We start with a nanobody of 121 residues, sitting against a largely helical surface of its target, the UPF0122 protein GYA09_06720 from Bacillota. Every structure here is computed, and every change in binding is a prediction rather than a measurement.

Here is the target: MTVRDQMKKICYSSPEYVHEIALLRDLYEDLLTPRQREVAELRFDEDLSLSEIAQRLGISRQGCDDAIKRCVKALFLYEQKLGMKQKIERFDQCLKEIKELCETMDSSNWQEHRERALMIIDQNDAWGEYDNGV

And here is the starting design: QVQLVESGGALVQPGGSLRLSCAASGFTDIFASFRWYRQAPGKEREWVAGIRLFVNRISYEDSVKGRFTISRDDARNTVYLQMNSLKPEDTAVYYCAKLPYGMYGRAGVYWGQGTQVTVSS

This is the structural model for those sequences.
Amino acid sequence: MTVRDQMKKICYSSPEYVHEIALLRDLYEDLLTPRQREVAELRFDEDLSLSEIAQRLGISRQGCDDAIKRCVKALFLYEQKLGMKQKIERFDQCLKEIKELCETMDSSNWQEHRERALMIIDQNDAWGEYDNGV
Amino acid sequence: QVQLVESGGALVQPGGSLRLSCAASGFTDIFASFRWYRQAPGKEREWVAGIRLFVNRISYEDSVKGRFTISRDDARNTVYLQMNSLKPEDTAVYYCAKLPYGMYGRAGVYWGQGTQVTVSS
């Protein structure tokens, strides 16, 4: 998915898109300008509309929209370069799979489930990408 | 499945204090955020306060700044809203929402059932 495609997705006001940038903000917000952080806080934490943010900051609605788009674009560009959200998502999937193996474990399958859990840990180690010269 | 249980709502006199709790069951998500909303009769639900767990950042709606304080207890997977200097206009059903940043394809908003706060003489 290109940054342009991700930007189209984030330009929707749906709760799904708001949630998708939440991790990017947690990871990368200190790399944003102070104005970008301020606009993002008003939009994504305080849940203000574009018109409410524009009124609060004394700027046009279009200026507010542009600031939000630049903020979101910057977050996706940082992820494109650093990939930390992708790595966290891979870890979360690994944990889900192991949890399911533990929840379905019984006296007839415990050895198989144990071996599968260990395999998931060994084969889905994100640290391998870091060993490759981070 | 994540469930949220609010508690602590009561009838209180103006100037009084209440502490609301939002206890979450299920998986602890360090990237989640919790928000408090309120809905007065005949009005739309409005945002009151929120906390982003990973960065420990807290924000408040202007009318409650200095009176309300959000806090967290990670061991109990619980978020609190301490409400001081209560006014009649704070009367509402208070809702906790959890915005998990789950990576399992079903990021959504989880809502509690609400707890009634009534500020009246």
């Amino acid at each position: 998915m290109t940054v342009r495609d991700q930007m189209k997705k984030i330009c929707y006001s749906s709760p799904e898109y708001v949630h998708e940038i939440a991790l990017l903000r947690d990871l990368y917000e200190d790399l944003l300008t102070p104005r970008q952080r301020e606009v993002a806080e008003l939009r994504f934490d305080e849940d203000l509309s574009l018109s409410e943010i524009a009124q609060r900051l004394g700027i046009s609605r279009q200026g507010c929209d542009d600031a939000i788009k630049r903020c979101v674009k910057a977050l996706f560009l940082y992820e494109q370069k650093l990939g930390m959200k992708q790595k966290i998502e891979r870890f979360d999937q690994c944990l889900k799979e192991i949890k399911e193996l533990c929840e379905t474990m019984d006296s007839s399958n415990w050895q198989e489930h144990r071996e599968r859990a260990l395999m998931i840990i060994d084969q889905n180690d994100a640290w391998g990408e870091y060993d490759n010269g981070v | 499945q994540v469930q949220l249980v609010e508690s602590g709502g009561a009838l209180v006199q103006p100037g009084g204090s209440l502490r609301l709790s939002c206890a979450a069951s299920g998986f602890t998500d360090i990237f989640a955020s919790f928000r408090w909303y309120r809905q007065a009769p005949g009005k739309e639900r409005e945002w009151v306060a929120g906390i982003r767990l990973f960065v420990n950042r807290i924000s408040y709606e202007d009318s409650v700044k200095g009176r309300f304080t959000i806090s967290r207890d990670d061991a109990r997977n619980t978020v609190y809203l301490q409400m001081n200097s209560l006014k009649p206009e704070d009367t509402a059903v208070y809702y906790c929402a959890k915005l998990p940043y789950g990576m399992y394809g079903r990021a959504g908003v989880y809502w509690g059932q609400g707890t009634q706060v009534t500020v009246s003489s």

Numbering runs sequentially along each chain, with no antibody scheme. The binder's CDR2 faces an acidic patch. R52 forms salt bridges with the target's D26, E29 and D45, R57 pairs with E29 and D30, and F54 and V55 rest on D26. In CDR1, F31 lies against the target's L23, D26 and I88, while R35 hydrogen-bonds to the backbone of F44. In CDR3, Y101 leans on the target's H19 and L23. The framework joins in too, with W47 against the target's D45 and E46, and D62 paired with its R56.

Our first round is Y101R, replacing the tyrosine that leans on the target's H19 and L23. As a result, predicted affinity is neither gained nor lost, and the start remains our working design. The arginine lies against the target's A22 and forms a salt bridge with D26, while the binder's P100 gains a backbone hydrogen bond to H19. The new contacts probably just offset the old.

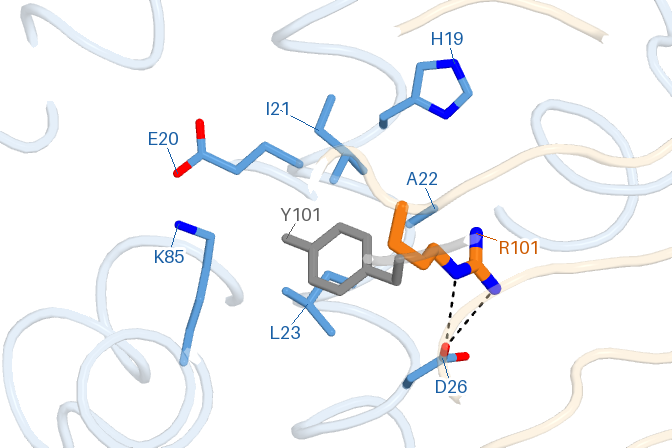
Y101R near the target's H19, A22, L23 and D26, with the old side chain in gray, the new one in orange and target residues in blue. Here and below, any dashes link polar atoms that lie close in one sampled model; the discussion ignores those that don't recur across predictions.

Next come R52E and Y104L together. R52 sits among the target's D26, E29 and D45, close to R25, while Y104 in CDR3 only grazes the target's D92. The pair is worth a look, because it impairs predicted binding. The variant has no reliably modeled position, but a likely cause is the acid now placed among acids. We cannot separate that from the leucine's effect.

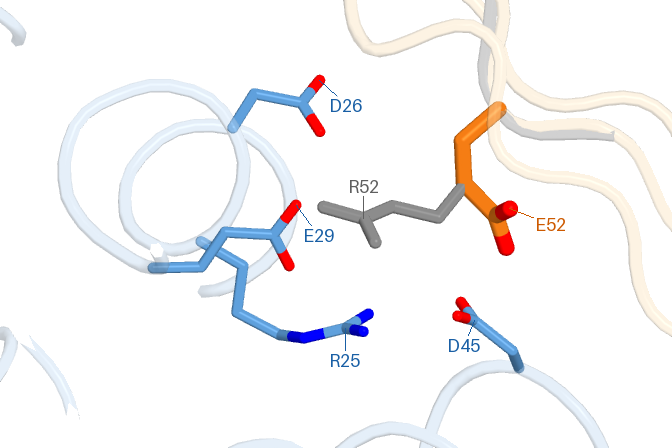
R52E laid onto the earlier design's pose, with the target's R25, D26, E29 and D45.

With Y101Q we again remove the ring from the target's H19 and L23. As modeled, this appears to leave binding about the same. The binder shifts, the glutamine brushes H19, A22 and L23, and the binder's P100 settles against H19, which may make up for the missing ring.

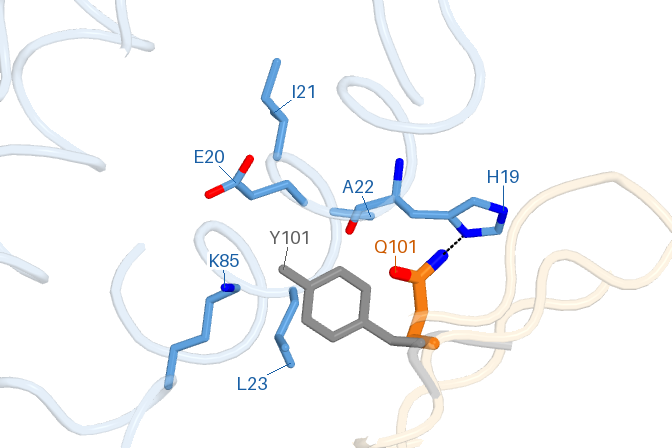
Y101Q beside the target's H19, A22 and L23.

Now take P100D with V109I, at CDR3 positions that make no lasting contact with the target. The effect on the binder's predicted hold: far tighter. Both mutations enter the working design. The new side chains only graze the target's H19, but their neighbors rearrange: the binder's A107 comes to rest on H19, and Y101 leaves it to lie against the target's D26 and hydrogen-bond there. The gain may come from a better seated loop, though neither mutation can take the credit alone.

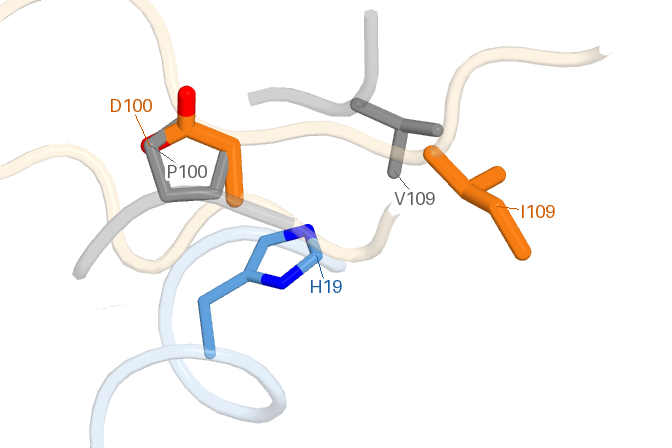
P100D and V109I around the target's H19.

The next round combines F54D and A107Y. F54 rests on the target's D26, and A107 on its H19. Note that the pair greatly weakens predicted affinity. No dependable pose emerges, so we can only infer why: aspartate may repel D26, tyrosine may be too large for the alanine's place, or both.

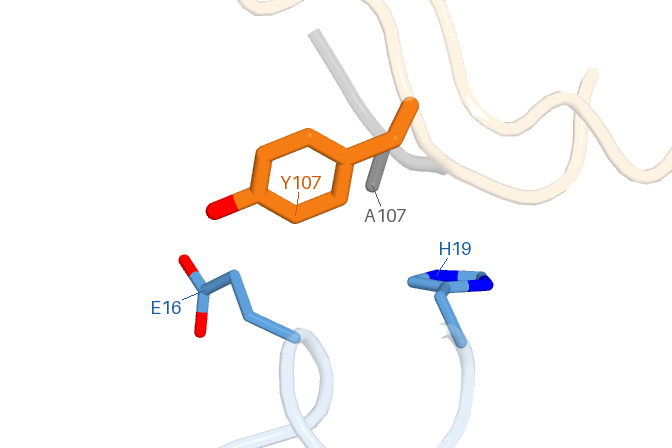
A107Y laid onto the earlier design's pose, near the target's E16 and H19.

R57K changes the arginine that pairs with the target's E29 and D30. The result is no real gain or loss in computed affinity, so we keep arginine. Lysine holds on to E29 alone, and the binder's D100 picks up a backbone hydrogen bond to the target's H19. A positive charge that reaches E29 seems to be enough here.

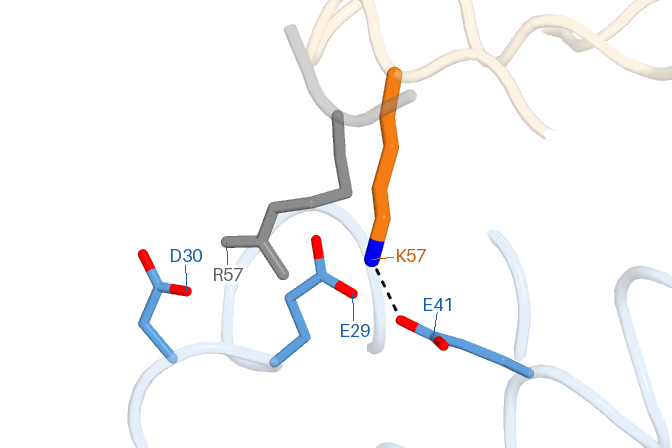
R57K with the target's E29, D30 and E41.

Back in CDR3, we have Y101S with M103L. Y101 now covers the target's A22, L23 and D26, and M103 lies against L23, I88 and D92. This round merits a look, because modeled binding weakens. The binder shifts, serine merely skims the target's H19 and L23, and leucine keeps L23 and I88 while trading D92 for E89. Losing the ring's packing and its hydrogen bond to D26 is a plausible cost, although the leucine may contribute.

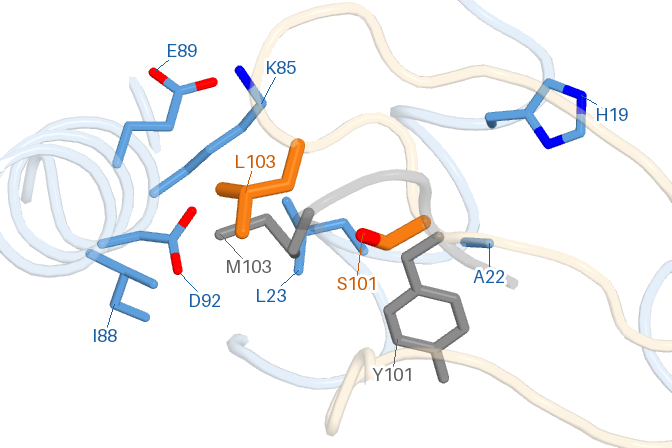
Y101S and M103L among the target's H19, A22, L23, I88, E89 and D92.

What is modeled next is R35Q. This arginine hydrogen-bonds to the backbone of the target's F44, touches D45 and forms a salt bridge with D47. The mutation appears to impair predicted binding severely. The variant cannot be placed with confidence, so we cannot tell whether those lost contacts or a poor fit of glutamine itself is responsible.

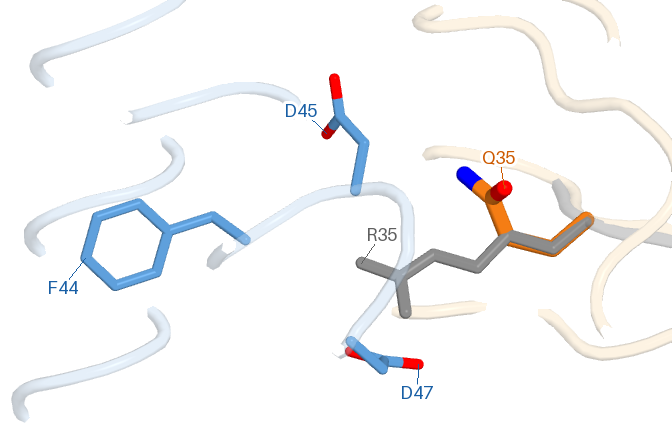
R35Q laid onto the earlier design's pose, beside the target's F44, D45 and D47.

Staying in CDR1, we pair F27T with R35F. F27 just reaches the target's K99, while R35 meets F44, D45 and D47. The effect on the computed hold: far looser. Again there is no trustworthy pose. A phenyl ring may suit this polar, acidic spot poorly, but F27T is not tested separately.

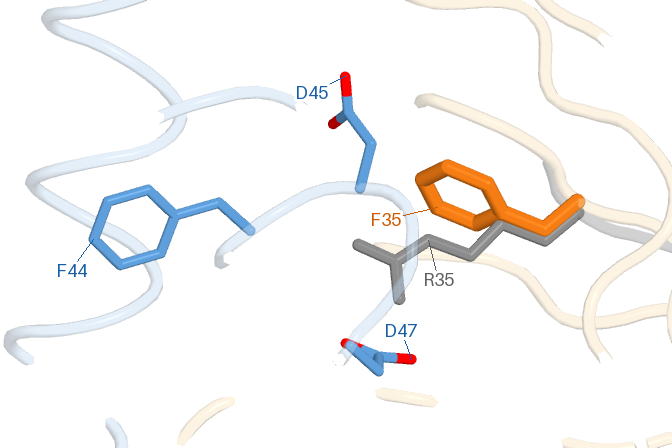
R35F laid onto the earlier design's pose, with the target's F44, D45 and D47.

Y104E replaces a tyrosine that by now lies against the target's D92. Note that it leaves predicted affinity about as it is, and we do not carry it forward. The glutamate forms a salt bridge with the target's K96 but also sits near the negative D92, so attraction and repulsion may cancel.

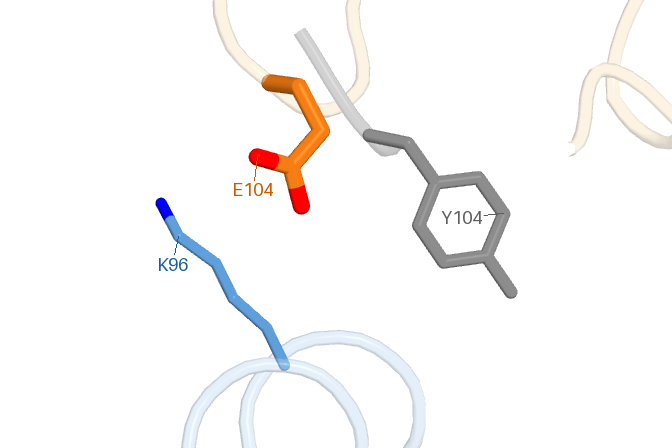
Y104E and the target's K96, with the old binder laid onto the new pose.

Now consider F54R with Y101P. Both old rings touch the target's D26, and Y101 also covers A22 and L23. As a result of these mutations, a great deal of predicted affinity is lost. Arginine stays against D26 and hydrogen-bonds to its backbone, while proline reaches only the target's H19. Proline may both remove useful packing and constrain the loop, though this round cannot divide the blame.

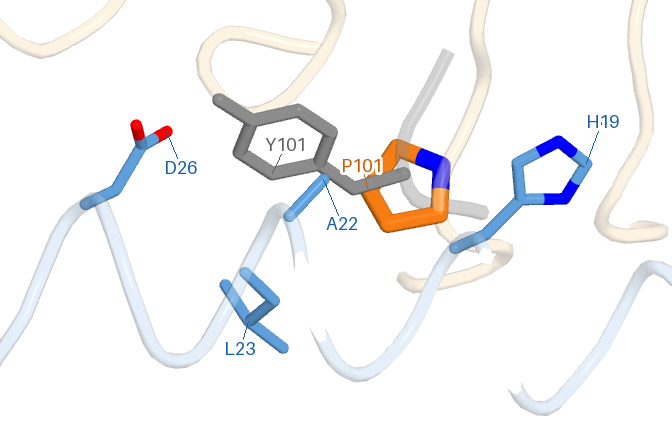
Y101P with the target's H19, A22, L23 and D26.

Y104F removes just the hydroxyl from the ring lying on the target's D92. It deserves a look, because it improves predicted binding, and it joins the working design. The phenylalanine touches the target's I88 as well as D92, and its backbone hydrogen-bonds to K96. Elsewhere, the binder's F31 gains contact with the target's D26 and L27, the backbone hydrogen bond to H19 passes from the binder's G108 to D100, and Y101 loses its hydrogen bond to D26. The less polar ring probably sits more comfortably beside I88.

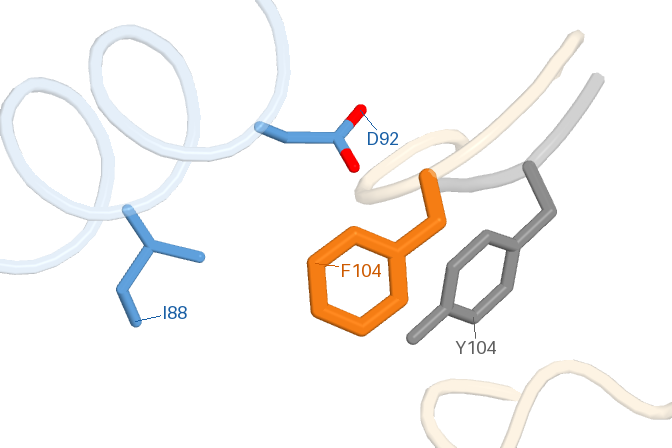
Y104F by the target's I88 and D92, with the old binder laid onto the new pose.

Here is Y101P by itself, taking the ring away from the target's A22, L23 and D26. In the model it appears to impair binding. Proline makes only glancing contact with the target's H19 and L23, and the binder's F104 loses its backbone hydrogen bond to K96. That suggests the disturbance spreads along the loop.

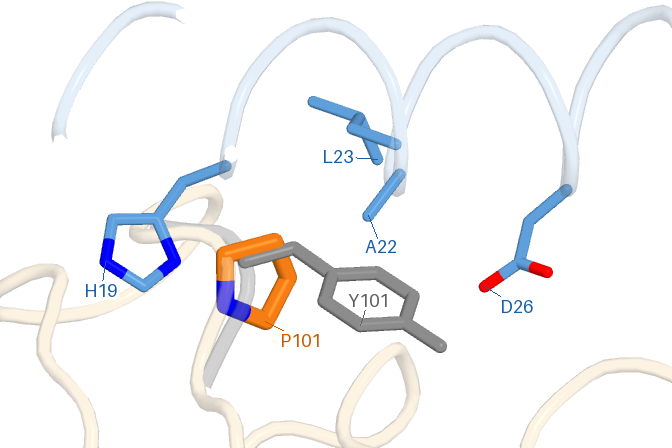
Y101P near the target's H19, A22, L23 and D26.

Then we have V55N with A107N, where valine rests on the target's D26 and alanine on its H19. The expected hold on the target: much looser. There is no reliable pose to inspect. Both mutations put a polar amide where a small nonpolar group was packed, which may be costly at either site.

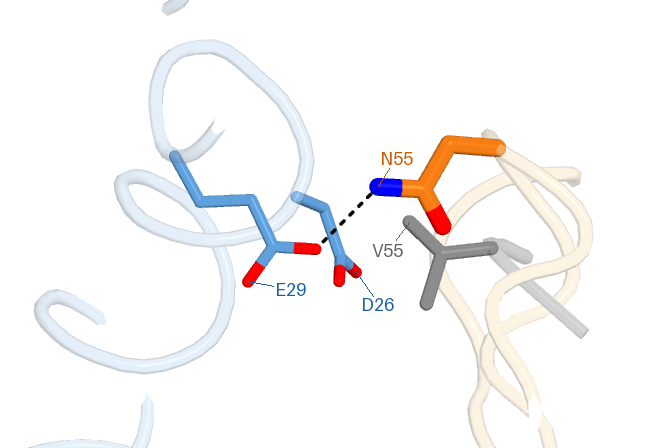
V55N beside the target's D26 and E29.

I109Y changes the isoleucine that now lies against the target's H19. Note that this improves predicted affinity, so the tyrosine goes into the working design. It touches H19 only lightly, and the contacts do not explain the gain.

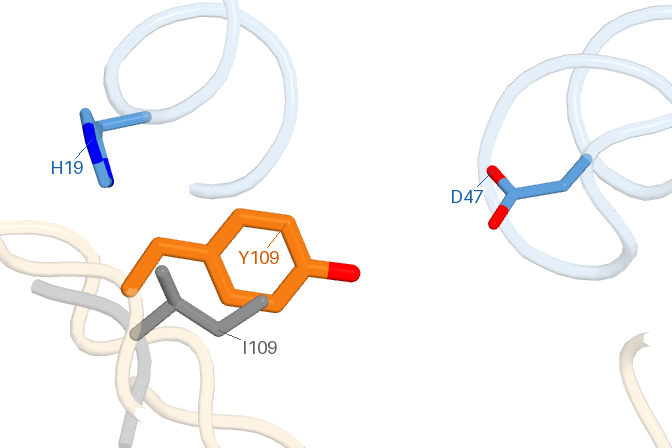
I109Y with the target's H19 and D47.

The next round pairs V55H with A107N, again changing the residues on the target's D26 and H19. As a result, computed affinity falls. Histidine touches the target's D26 and E29 and hydrogen-bonds to the D26 backbone, and asparagine stays on H19. The binder's F31 and Y101 gain contacts, but F104 loses its hold on the target's I88 and K96, which may outweigh those gains. A107N appears in both of these unfavorable pairs, but always alongside a change at V55.

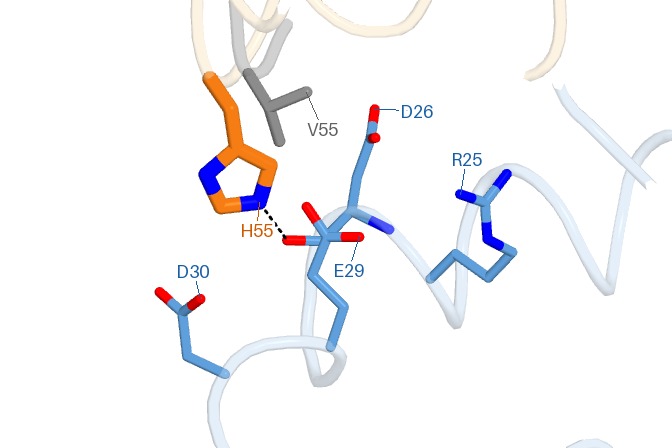
V55H among the target's R25, D26, E29 and D30.

R35N returns us to the arginine that binds the target's F44 backbone and D47. It is worth a look, because it hardly moves predicted binding, and the working design stays as it is. Asparagine just brushes the target's D45, and the binder's Y37 loses a hydrogen bond to D47. So the arginine's contacts seem dispensable, at least in this design. They do not explain why glutamine fares so much worse in the earlier one.

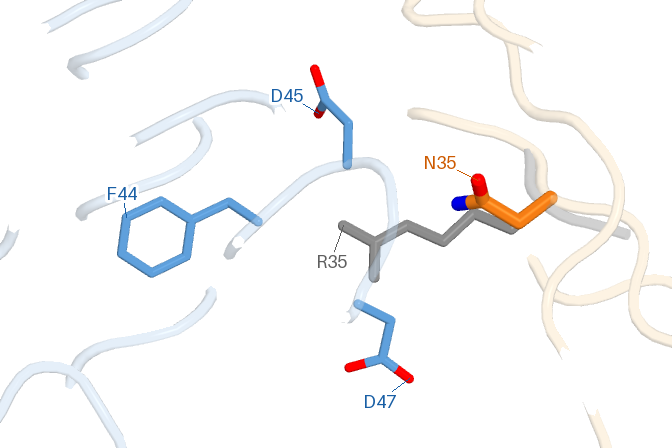
R35N beside the target's F44, D45 and D47.

The best design overall carries P100D, Y104F and V109Y relative to the start. It is predicted to bind far better, with a confidently modeled interface.

Here is its sequence: QVQLVESGGALVQPGGSLRLSCAASGFTDIFASFRWYRQAPGKEREWVAGIRLFVNRISYEDSVKGRFTISRDDARNTVYLQMNSLKPEDTAVYYCAKLDYGMFGRAGYYWGQGTQVTVSS

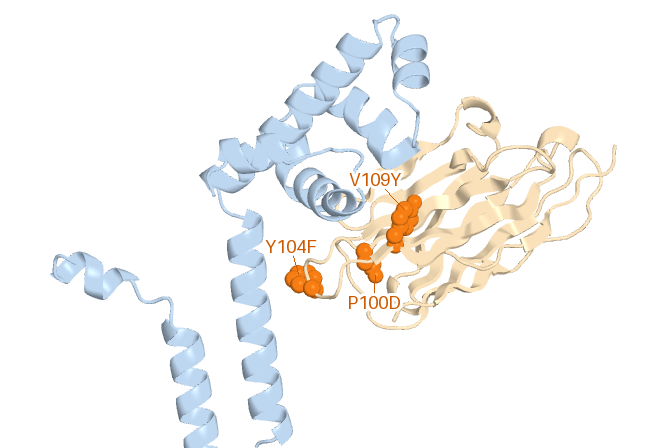
The whole final complex, with the target in pale blue, the binder in pale orange and the side chains that differ from the start as orange spheres.

So what does this target want from a binder? At its acidic patch of D26, E29 and D45, the predictions favor positive charge: arginine at binder position 52 and either arginine or lysine at 57, with nonpolar F54 and V55 alongside. Around the target's L23 and I88, they favor broad packing from the binder's F31, Y101, M103 and F104, with phenylalanine preferred to tyrosine at 104. Near the target's H19, they favor a CDR3 with aspartate at 100, a small alanine at 107 and tyrosine at 109, possibly for how these seat the loop. Toward the target's F44 to D47, the binder's W47 and Y37 supply contacts, and position 35 accepts arginine or asparagine.

The predictions argue against proline at binder position 101 and glutamine at 35. Less certainly, because these mutations come in pairs, they disfavor acids at 52 or 54, polar replacements at 55, larger residues at 107, serine at 101 and phenylalanine at 35. A new salt bridge alone brings no predicted gain at either 101 or 104, and what the predictions seem to reward most is how well CDR3 as a whole fits against the helices.